Fitting a minibinder to a regulator of ribonuclease activity B domain

The site poses a problem of mixed chemistry. An exposed strand offers backbone groups for hydrogen bonding, while the surfaces on either side mingle aliphatic and aromatic side chains with carboxylates. A partner has to cover the nonpolar parts without stranding the polar ones away from water. The target is a regulator of ribonuclease activity B domain-containing protein from Burkholderiales, and the binder is a 90-residue miniprotein.

Target sequence: MITRQDMVELFADMKQNAPWDSDKPLLWGYFFSDQDKAKLERAAPLLQARGYQVVGVFDSKPDSETPALWWLHVEKVEEHTVETLDVRNQEFYKFAEEQQIETYDGMDVGPAPK

Starting binder: MSLLEELKEKVREALKEVAEEVIEEEGEEDEEGFRFRLIVIRDPTKPGGEIEFAEIINIPTSPSSGEIFRRLIKKLVKIFKEYRKKKEKQ

Structure prediction before any mutation:
């Protein structure tokens, strides 16, 4: 489970190393995973209705040594603090539970598109 | 170093390898094009497994997240198989 301390560390790393300002609107991405693609396909329009852009649903390209897994990637241009991102993580854990999605897998962040 | 700490170190090495492979194969390093990513690491060979931790990685914005995750999951399968073999011997 992603913790508030993980968010503290993410923001500290960004403030120290990013060439862009972590206090500005940024492009935040969020990831969910499940073995069942259909769960993720049903979740995508729900997140779109909540204001996220669906980047895609993609698989692990499984083989004899690599298990089958699917990810849903959504994104949104927004501002966050440690506190608001921690709240967002709790909302996404609840969303995953409600949709019977196995995992909320984390986030990424980069500069907002111009 | 405990087995868990050794596992985390191998995962950090794998994340660094994935980032380096992507940069080498997909092209240029652009500081404005880097993303900070928090990745939740789980045993890919045991869905719902008990080991879970987060790692932060800096990656180029191109390639797609799918390519990053695919490279990572292949490395994690090997790492977690080795970890489990060592743990079973304790």
């Amino acid at each position: 489970m992603i913790t508030r301390q993980d968010m503290v560390e993410l923001f500290a790393d960004m403030k120290q190393n990013a060439p862009w300002d972590s206090d500005k609107p940024l492009l935040w991405g969020y990831f969910f995973s499940d073995q069942d693609k259909a769960k993720l396909e049903r979740a995508a329009p729900l997140l779109q209705a909540r204001g996220y852009q669906v980047v895609g649903v993609f698989d692990s390209k499984p083989d004899s040594e690599t298990p089958a897994l699917w990810w849903l990637h959504v994104e949104k241009v927004e501002e966050h603090t440690v506190e608001t991102l921690d709240v967002r993580n709790q909302e996404f854990y609840k969303f995953a539970e409600e949709q019977q999605i196995e995992t909320y897998d984390g986030m990424d962040v980069g500069p907002a598109p111009k | 170093m405990s087995l868990l700490e050794e596992l985390k170190e191998k995962v950090r090495e794998a994340l660094k390898e994935v980032a380096e492979e992507v940069i080498e194969e997909e092209g240029e390093e652009d500081e404005e094009g880097f993303r900070f990513r928090l990745i939740v690491i789980r045993d890919p060979t045991k869905p719902g497994g008990e080991i879970e931790f987060a790692e932060i990685i800096n990656i180029p914005t191109s390639p797609s997240s799918g390519e990053i995750f695919r490279r990572l999951i292949k490395k994690l399968v090997k790492i977690f198989k080795e970890y489990r073999k060592k743990k079973e011997k304790q």

All structures and binding effects here come from evaluating modelled interfaces, and none is measured. At the start, the binder's first strand pairs its F36, L38 and V40 with the backbone of target V109, M107 and D105, and its second helix lies across target F31, F58 and W71. Each step edits the reference, meaning the best design so far, and is compared with it.

The first step combines L38V and I73H. Binder L38 rests against target I2, D6 and M107, while I73, on the second helix, only grazes the region around target P67 and L69. Predicted binding is improved, and both edits enter the reference. V38 keeps the strand pairing and exchanges target D6 for M7 and L10, plausibly better company for a nonpolar side chain, and valine generally suits a strand. Binder H73 hydrogen bonds to the backbone of target P67 and leans on L69. Elsewhere, binder F34 engages target P19 and W20 and binder N58 bonds to target D13, though binder R37 loses its salt bridge to target D108. The gain cannot be assigned to either edit alone.

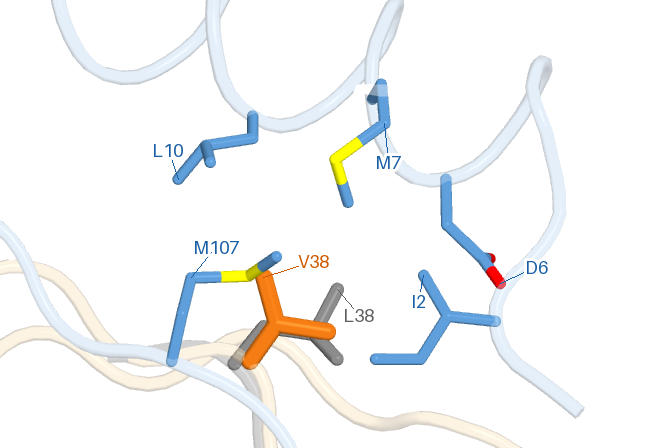
L38V beside target I2, D6, M7, L10 and M107, with the old side chain gray, the new one orange and target residues blue. In every panel, a dashed line is a polar contact in that particular model; the text goes by what most predictions agree on, which may be fewer bonds.

Next comes E67L, at a glutamate on the second helix that has no persistent contact with the target. Computed binding is about the same, and the reference stands. The leucine finds no partner either, which probably explains the indifference, although a few contacts rearrange elsewhere.

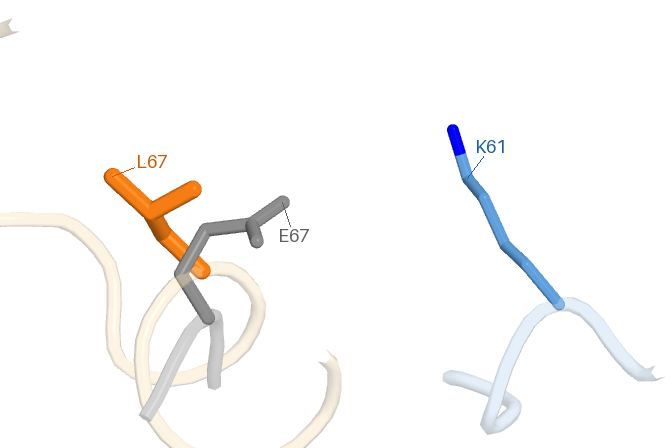
E67L shown with target K61.

The third step pairs F36Y with E52L. Binder F36 sits among target L10, D13, M14, N17, A18 and W20, and E52, in a loop, hydrogen bonds to the backbone of target M1. The calculation disfavors the pair, and it is dropped. Tyrosine keeps those neighbors apart from N17, but L52 lets go of the target, and the bond from binder N58 to target D13 disappears. The cost could come from placing a hydroxyl in a largely nonpolar pocket, from the lost hydrogen bonds, or from both.

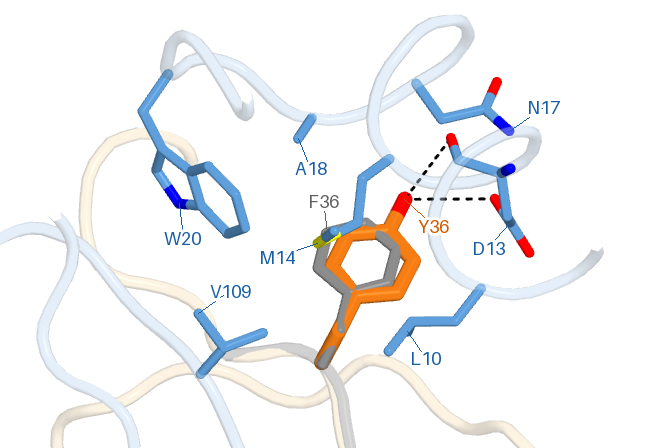
F36Y among target L10, D13, M14, N17, A18 and W20.

F36M alone then replaces the ring that lies between the target's first helix and its W20. Predicted binding is essentially unchanged, so phenylalanine stays. Methionine preserves the backbone bond and still reaches target L10, D13, M14 and W20. It gives up N17 and A18, but binder F34 now lies against target A18 and W20. A flexible hydrophobic side chain seems able to stand in for the ring, perhaps with that neighbor's help.

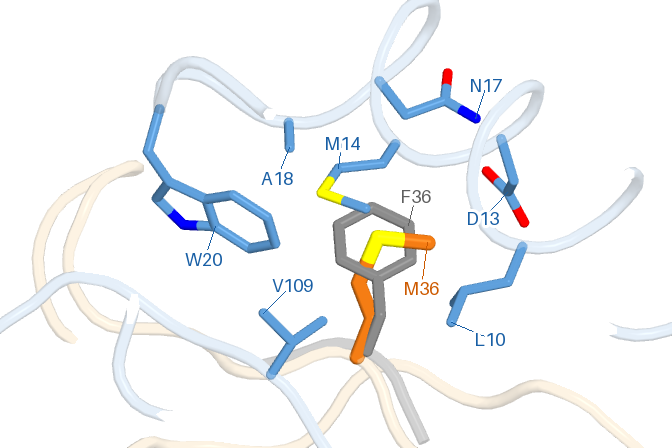
F36M with target L10, D13, M14, A18 and W20.

N58P changes the asparagine on the binder's second strand that hydrogen bonds to target D13. Computed binding goes down, and the edit is set aside. Proline makes no lasting contact, and binder S65 also loses its bond to target D108. Proline cannot donate a hydrogen bond and tends to distort strands, and either property could be responsible.

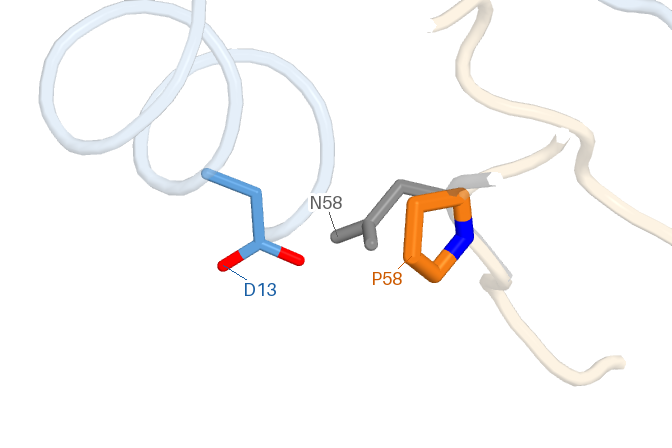
N58P next to target D13.

The sixth step, E32P, alters a binder loop residue that rests on target P111. By the model, the variant is about as likely to bind as the reference, which is retained. The proline only brushes P111, and binder V77 picks up target P67. The loop apparently tolerates the restraint, and the glutamate's contact was probably worth little.

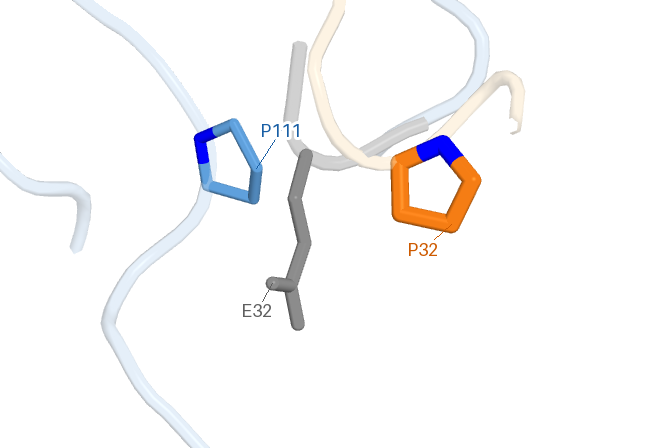
E32P near target P111, with the earlier binder laid onto the new pose.

F36W and E52F put larger aromatics at the binder positions facing the target's W20 pocket and its M1, respectively. Predicted binding is sharply reduced, and neither is kept. The model cannot place this binder reliably, so there are no new contacts to read. An indole may be too large for the pocket, but the loop edit could contribute too.

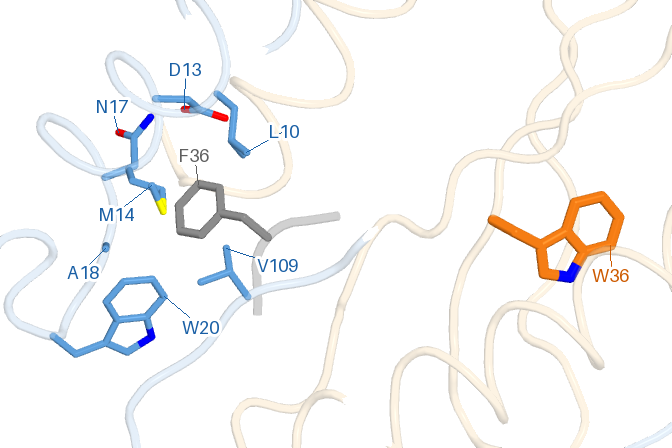
F36W overlaid on the reference pose, with target L10, M14, A18 and W20.

Another step joins F36Y to F69L. Binder F36 occupies its pocket, while binder F69, on the second helix, contacts target F31, W71 and D105. The calculation strongly disfavors the combination, and the reference holds. No dependable arrangement of the complex emerges. Since tyrosine still docked when paired with E52L, I suspect that removing the ring at 69 adds to the damage, though that edit is not tested alone.

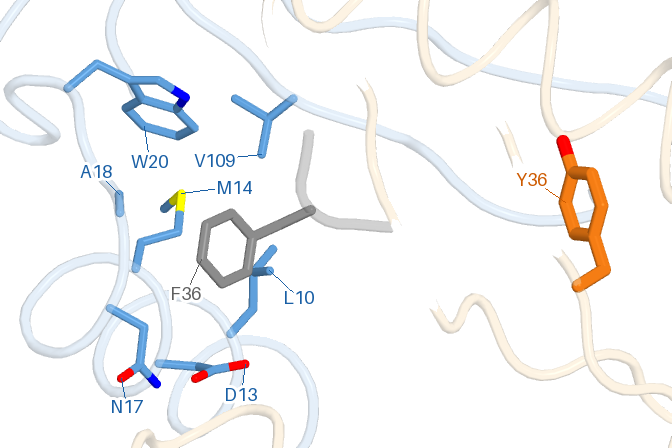
F36Y overlaid on the reference pose, with target L10, D13, M14 and W20.

The ninth step makes F36K in the same pocket and R42Q at a binder loop arginine lying against target T103. This variant is far less likely to bind, by the model, and is discarded. K36 forms a salt bridge with target D13 but leaves L10, N17 and A18, and Q42 has no stable partner. Binder V40 loses its backbone bond to target D105, and binder N58 its bond to D13. The new ion pair presumably cannot repay the desolvation of a lysine and the fraying of the strand pairing.

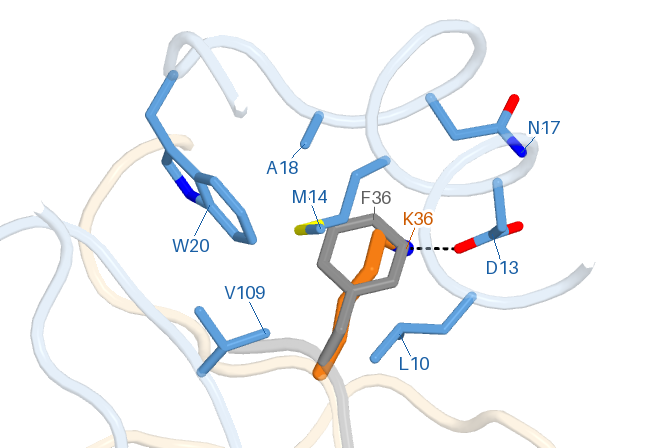
F36K among target L10, D13, M14, W20 and V109.

G66I places a side chain on the second helix where glycine only just reaches target F58. Computed binding goes up, and the edit joins L38V and I73H in the reference. The isoleucine nestles against target F31, F58 and W71. Binder R70 shifts from target F58 to W71 and gains a salt bridge with target D59, while binder R42 bonds to the backbone of target E102. Here a single edit earns the credit, most likely because it fills a gap over the aromatic patch. Replacing glycine may also steady the helix.

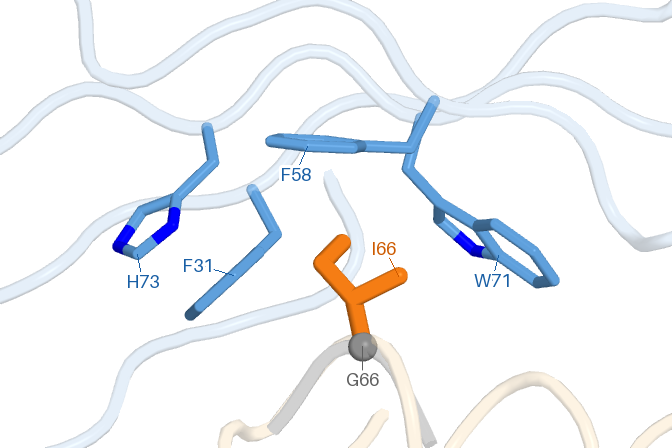
G66I facing target F31, F58, W71 and H73.

On this background come F36W and R42K, changing the pocket phenylalanine and the arginine that touches target E102 and T103. Predicted binding falls steeply, and the pair is rejected. The complex is too uncertain for its contacts to be interpreted. Both tryptophan variants behave this way, which strengthens the suspicion of crowding, although each carries a second edit.

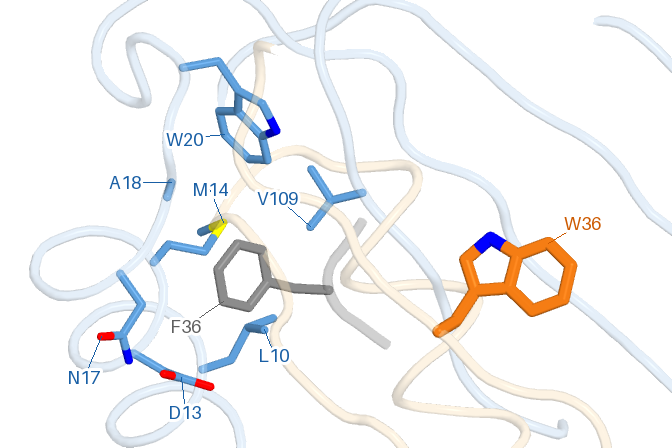
F36W laid onto the reference pose, beside target L10, M14, N17 and W20.

The twelfth step is E52S with R70E. In the current reference, binder E52 only skims target M1. Binder R70 holds target D59 by a salt bridge and a bond to its backbone, and lies along S60, W71 and the like-charged K61. The variant is disfavored by the calculation and goes no further. S52 bonds to the M1 backbone, and E70 pairs with K61, but it now presents a negative charge to D59. Binder R42 also loses its bond to target E102. My reading is that satisfying D59 matters more than relieving the repulsion from K61.

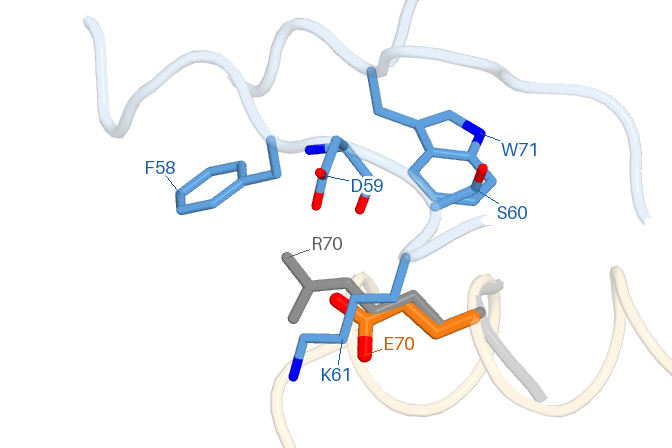
R70E with target F58, D59, S60, K61 and W71.

I66M and F69I change two binder helix residues that both touch target F31 and W71, with I66 also reaching F58. Predicted binding is reduced, so the reference keeps its residues. Methionine retains the same aromatic partners, whereas I69 keeps only W71, and binder V38 slips off target I2. Poorer coverage of target F31 is a reasonable explanation, though methionine's flexibility may carry its own cost.

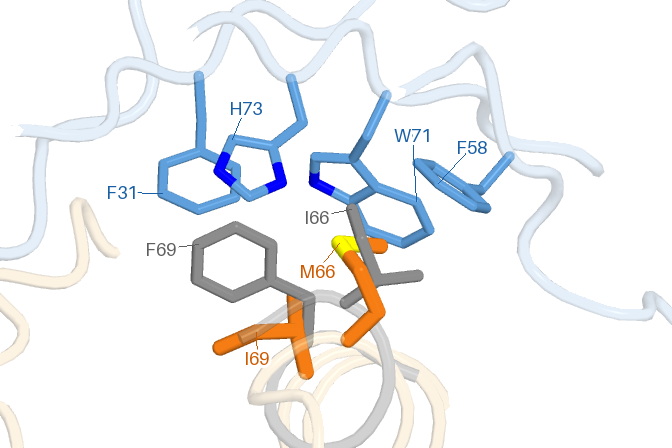
I66M and F69I over target F31, F58, W71 and H73.

Then F36D is combined with K81F, changing the pocket residue and a second-helix lysine at the fringe of target E65. Computed binding drops a long way, and both edits are left behind. Aspartate makes only glancing contact with target W20 and V109, and its backbone bond is gone, while F81 remains peripheral. The binder shifts, and its E31 and F34 release the target loop at P19 and W20. A short carboxylate is probably a poor occupant for a greasy pocket bordered by target D13.

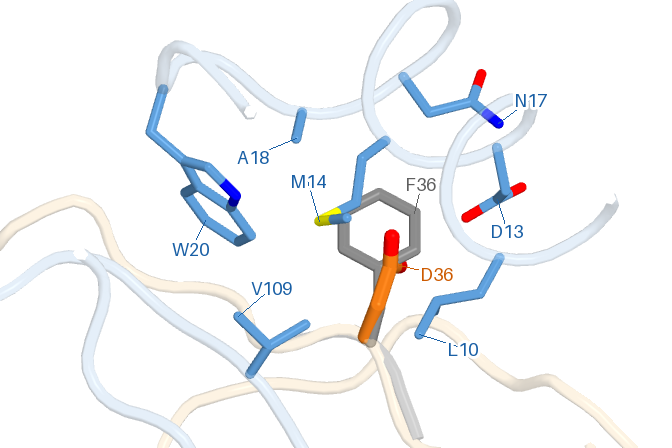
F36D with target L10, D13, M14, W20 and V109.

R70K and H73N follow, both on the second helix. The arginine grips target D59, and the histidine contacts target S60 and L69 while bonding to the P67 backbone. The model makes this variant less likely to bind, and it is not adopted. Lysine still touches target S60 and W71 but no longer engages D59, and asparagine loses the P67 bond. Keeping charge or polarity seems insufficient here, perhaps because reach and donor geometry matter, though the two effects cannot be separated.

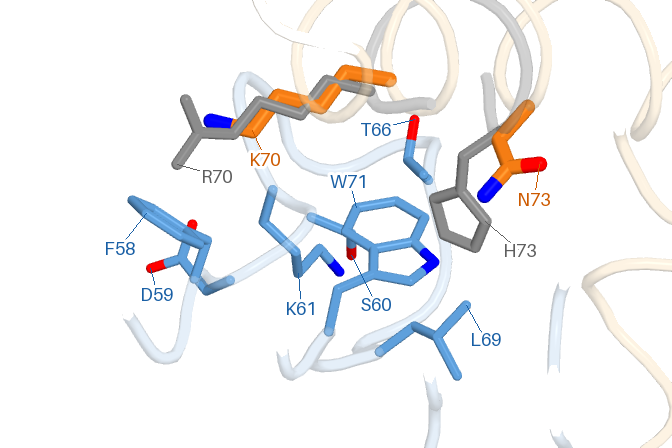
R70K and H73N near target D59, S60, K61, T66, L69 and W71.

The sixteenth step makes two loop edits, E32N and R42P. Binder E32 is by now in marginal contact with target P111, and R42 meets target T103 and the E102 backbone. The result is lower predicted binding, with no change of reference. N32 is equally marginal, while P42 loses the hydrogen bond and hardly reaches T103. Given the earlier tolerance at position 32, the arginine's replacement is the likelier cause.

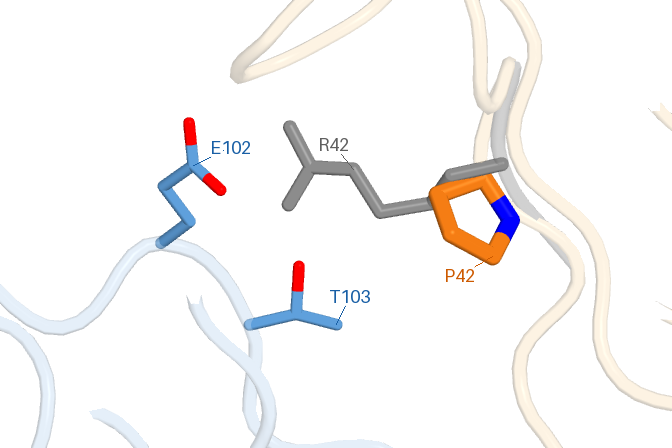
R42P beside target E102 and T103.

E52K with R70V changes the binder glutamate that skims target M1 and the arginine that spans target D59, S60, K61 and W71. The pair is heavily disfavored by the calculation and is not carried forward. K52 only brushes target T3 and D6, and V70 scarcely reaches D59. More distant contacts go as well, including those of binder R35, I56 and N58 with target L27, L10 and D13, respectively. Valine is probably too short to do the arginine's work, but the charge reversal at 52 may share the blame.

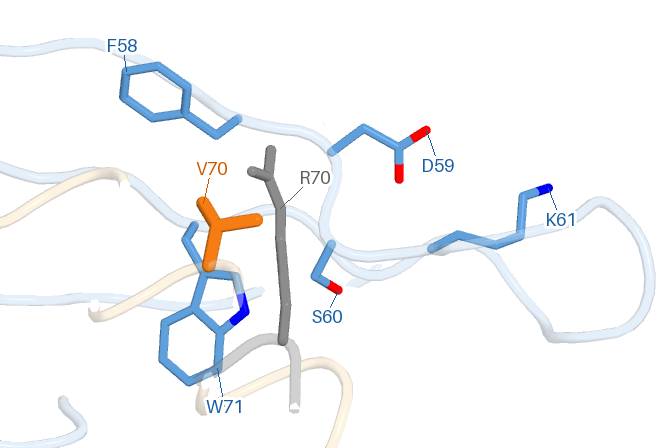
R70V with target F58, D59, S60, K61 and W71.

The best design overall carries L38V, G66I and I73H. Its predicted binding is far better than that of the starting binder, and its interface is modelled with confidence.

Final binder: MSLLEELKEKVREALKEVAEEVIEEEGEEDEEGFRFRVIVIRDPTKPGGEIEFAEIINIPTSPSSIEIFRRLHKKLVKIFKEYRKKKEKQ

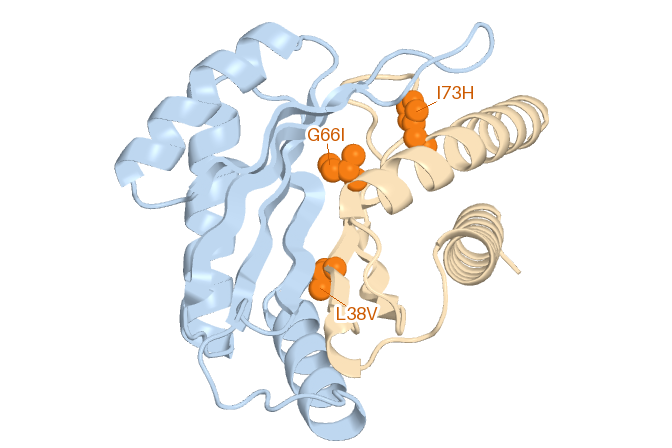
The whole final complex, with the target pale blue, the binder pale orange and the side chains from L38V, G66I and I73H as orange spheres.

The predictions favor a binder that pairs a strand with target D105, M107 and V109 and covers the nonpolar surface on both sides of it. On one side, binder position 36 wants phenylalanine, or about equally methionine, in the pocket formed by target L10, M14 and W20, with valine fitting at 38. On the other, the target's F31, F58 and W71 are best covered by isoleucine at binder position 66, the one gain traced to a single edit, alongside phenylalanine at 69.

Around that core, the favored polar contacts are binder N58 to target D13, binder R70 to target D59, and binder R42 and H73 to the backbones of target E102 and P67. Binder positions 32 and 67 appear permissive. The predictions argue against proline at 58 and, on the less direct evidence of paired edits, against a charge or a larger ring at 36, a smaller aliphatic residue at 69, and replacing either arginine at 42 or 70, even with lysine.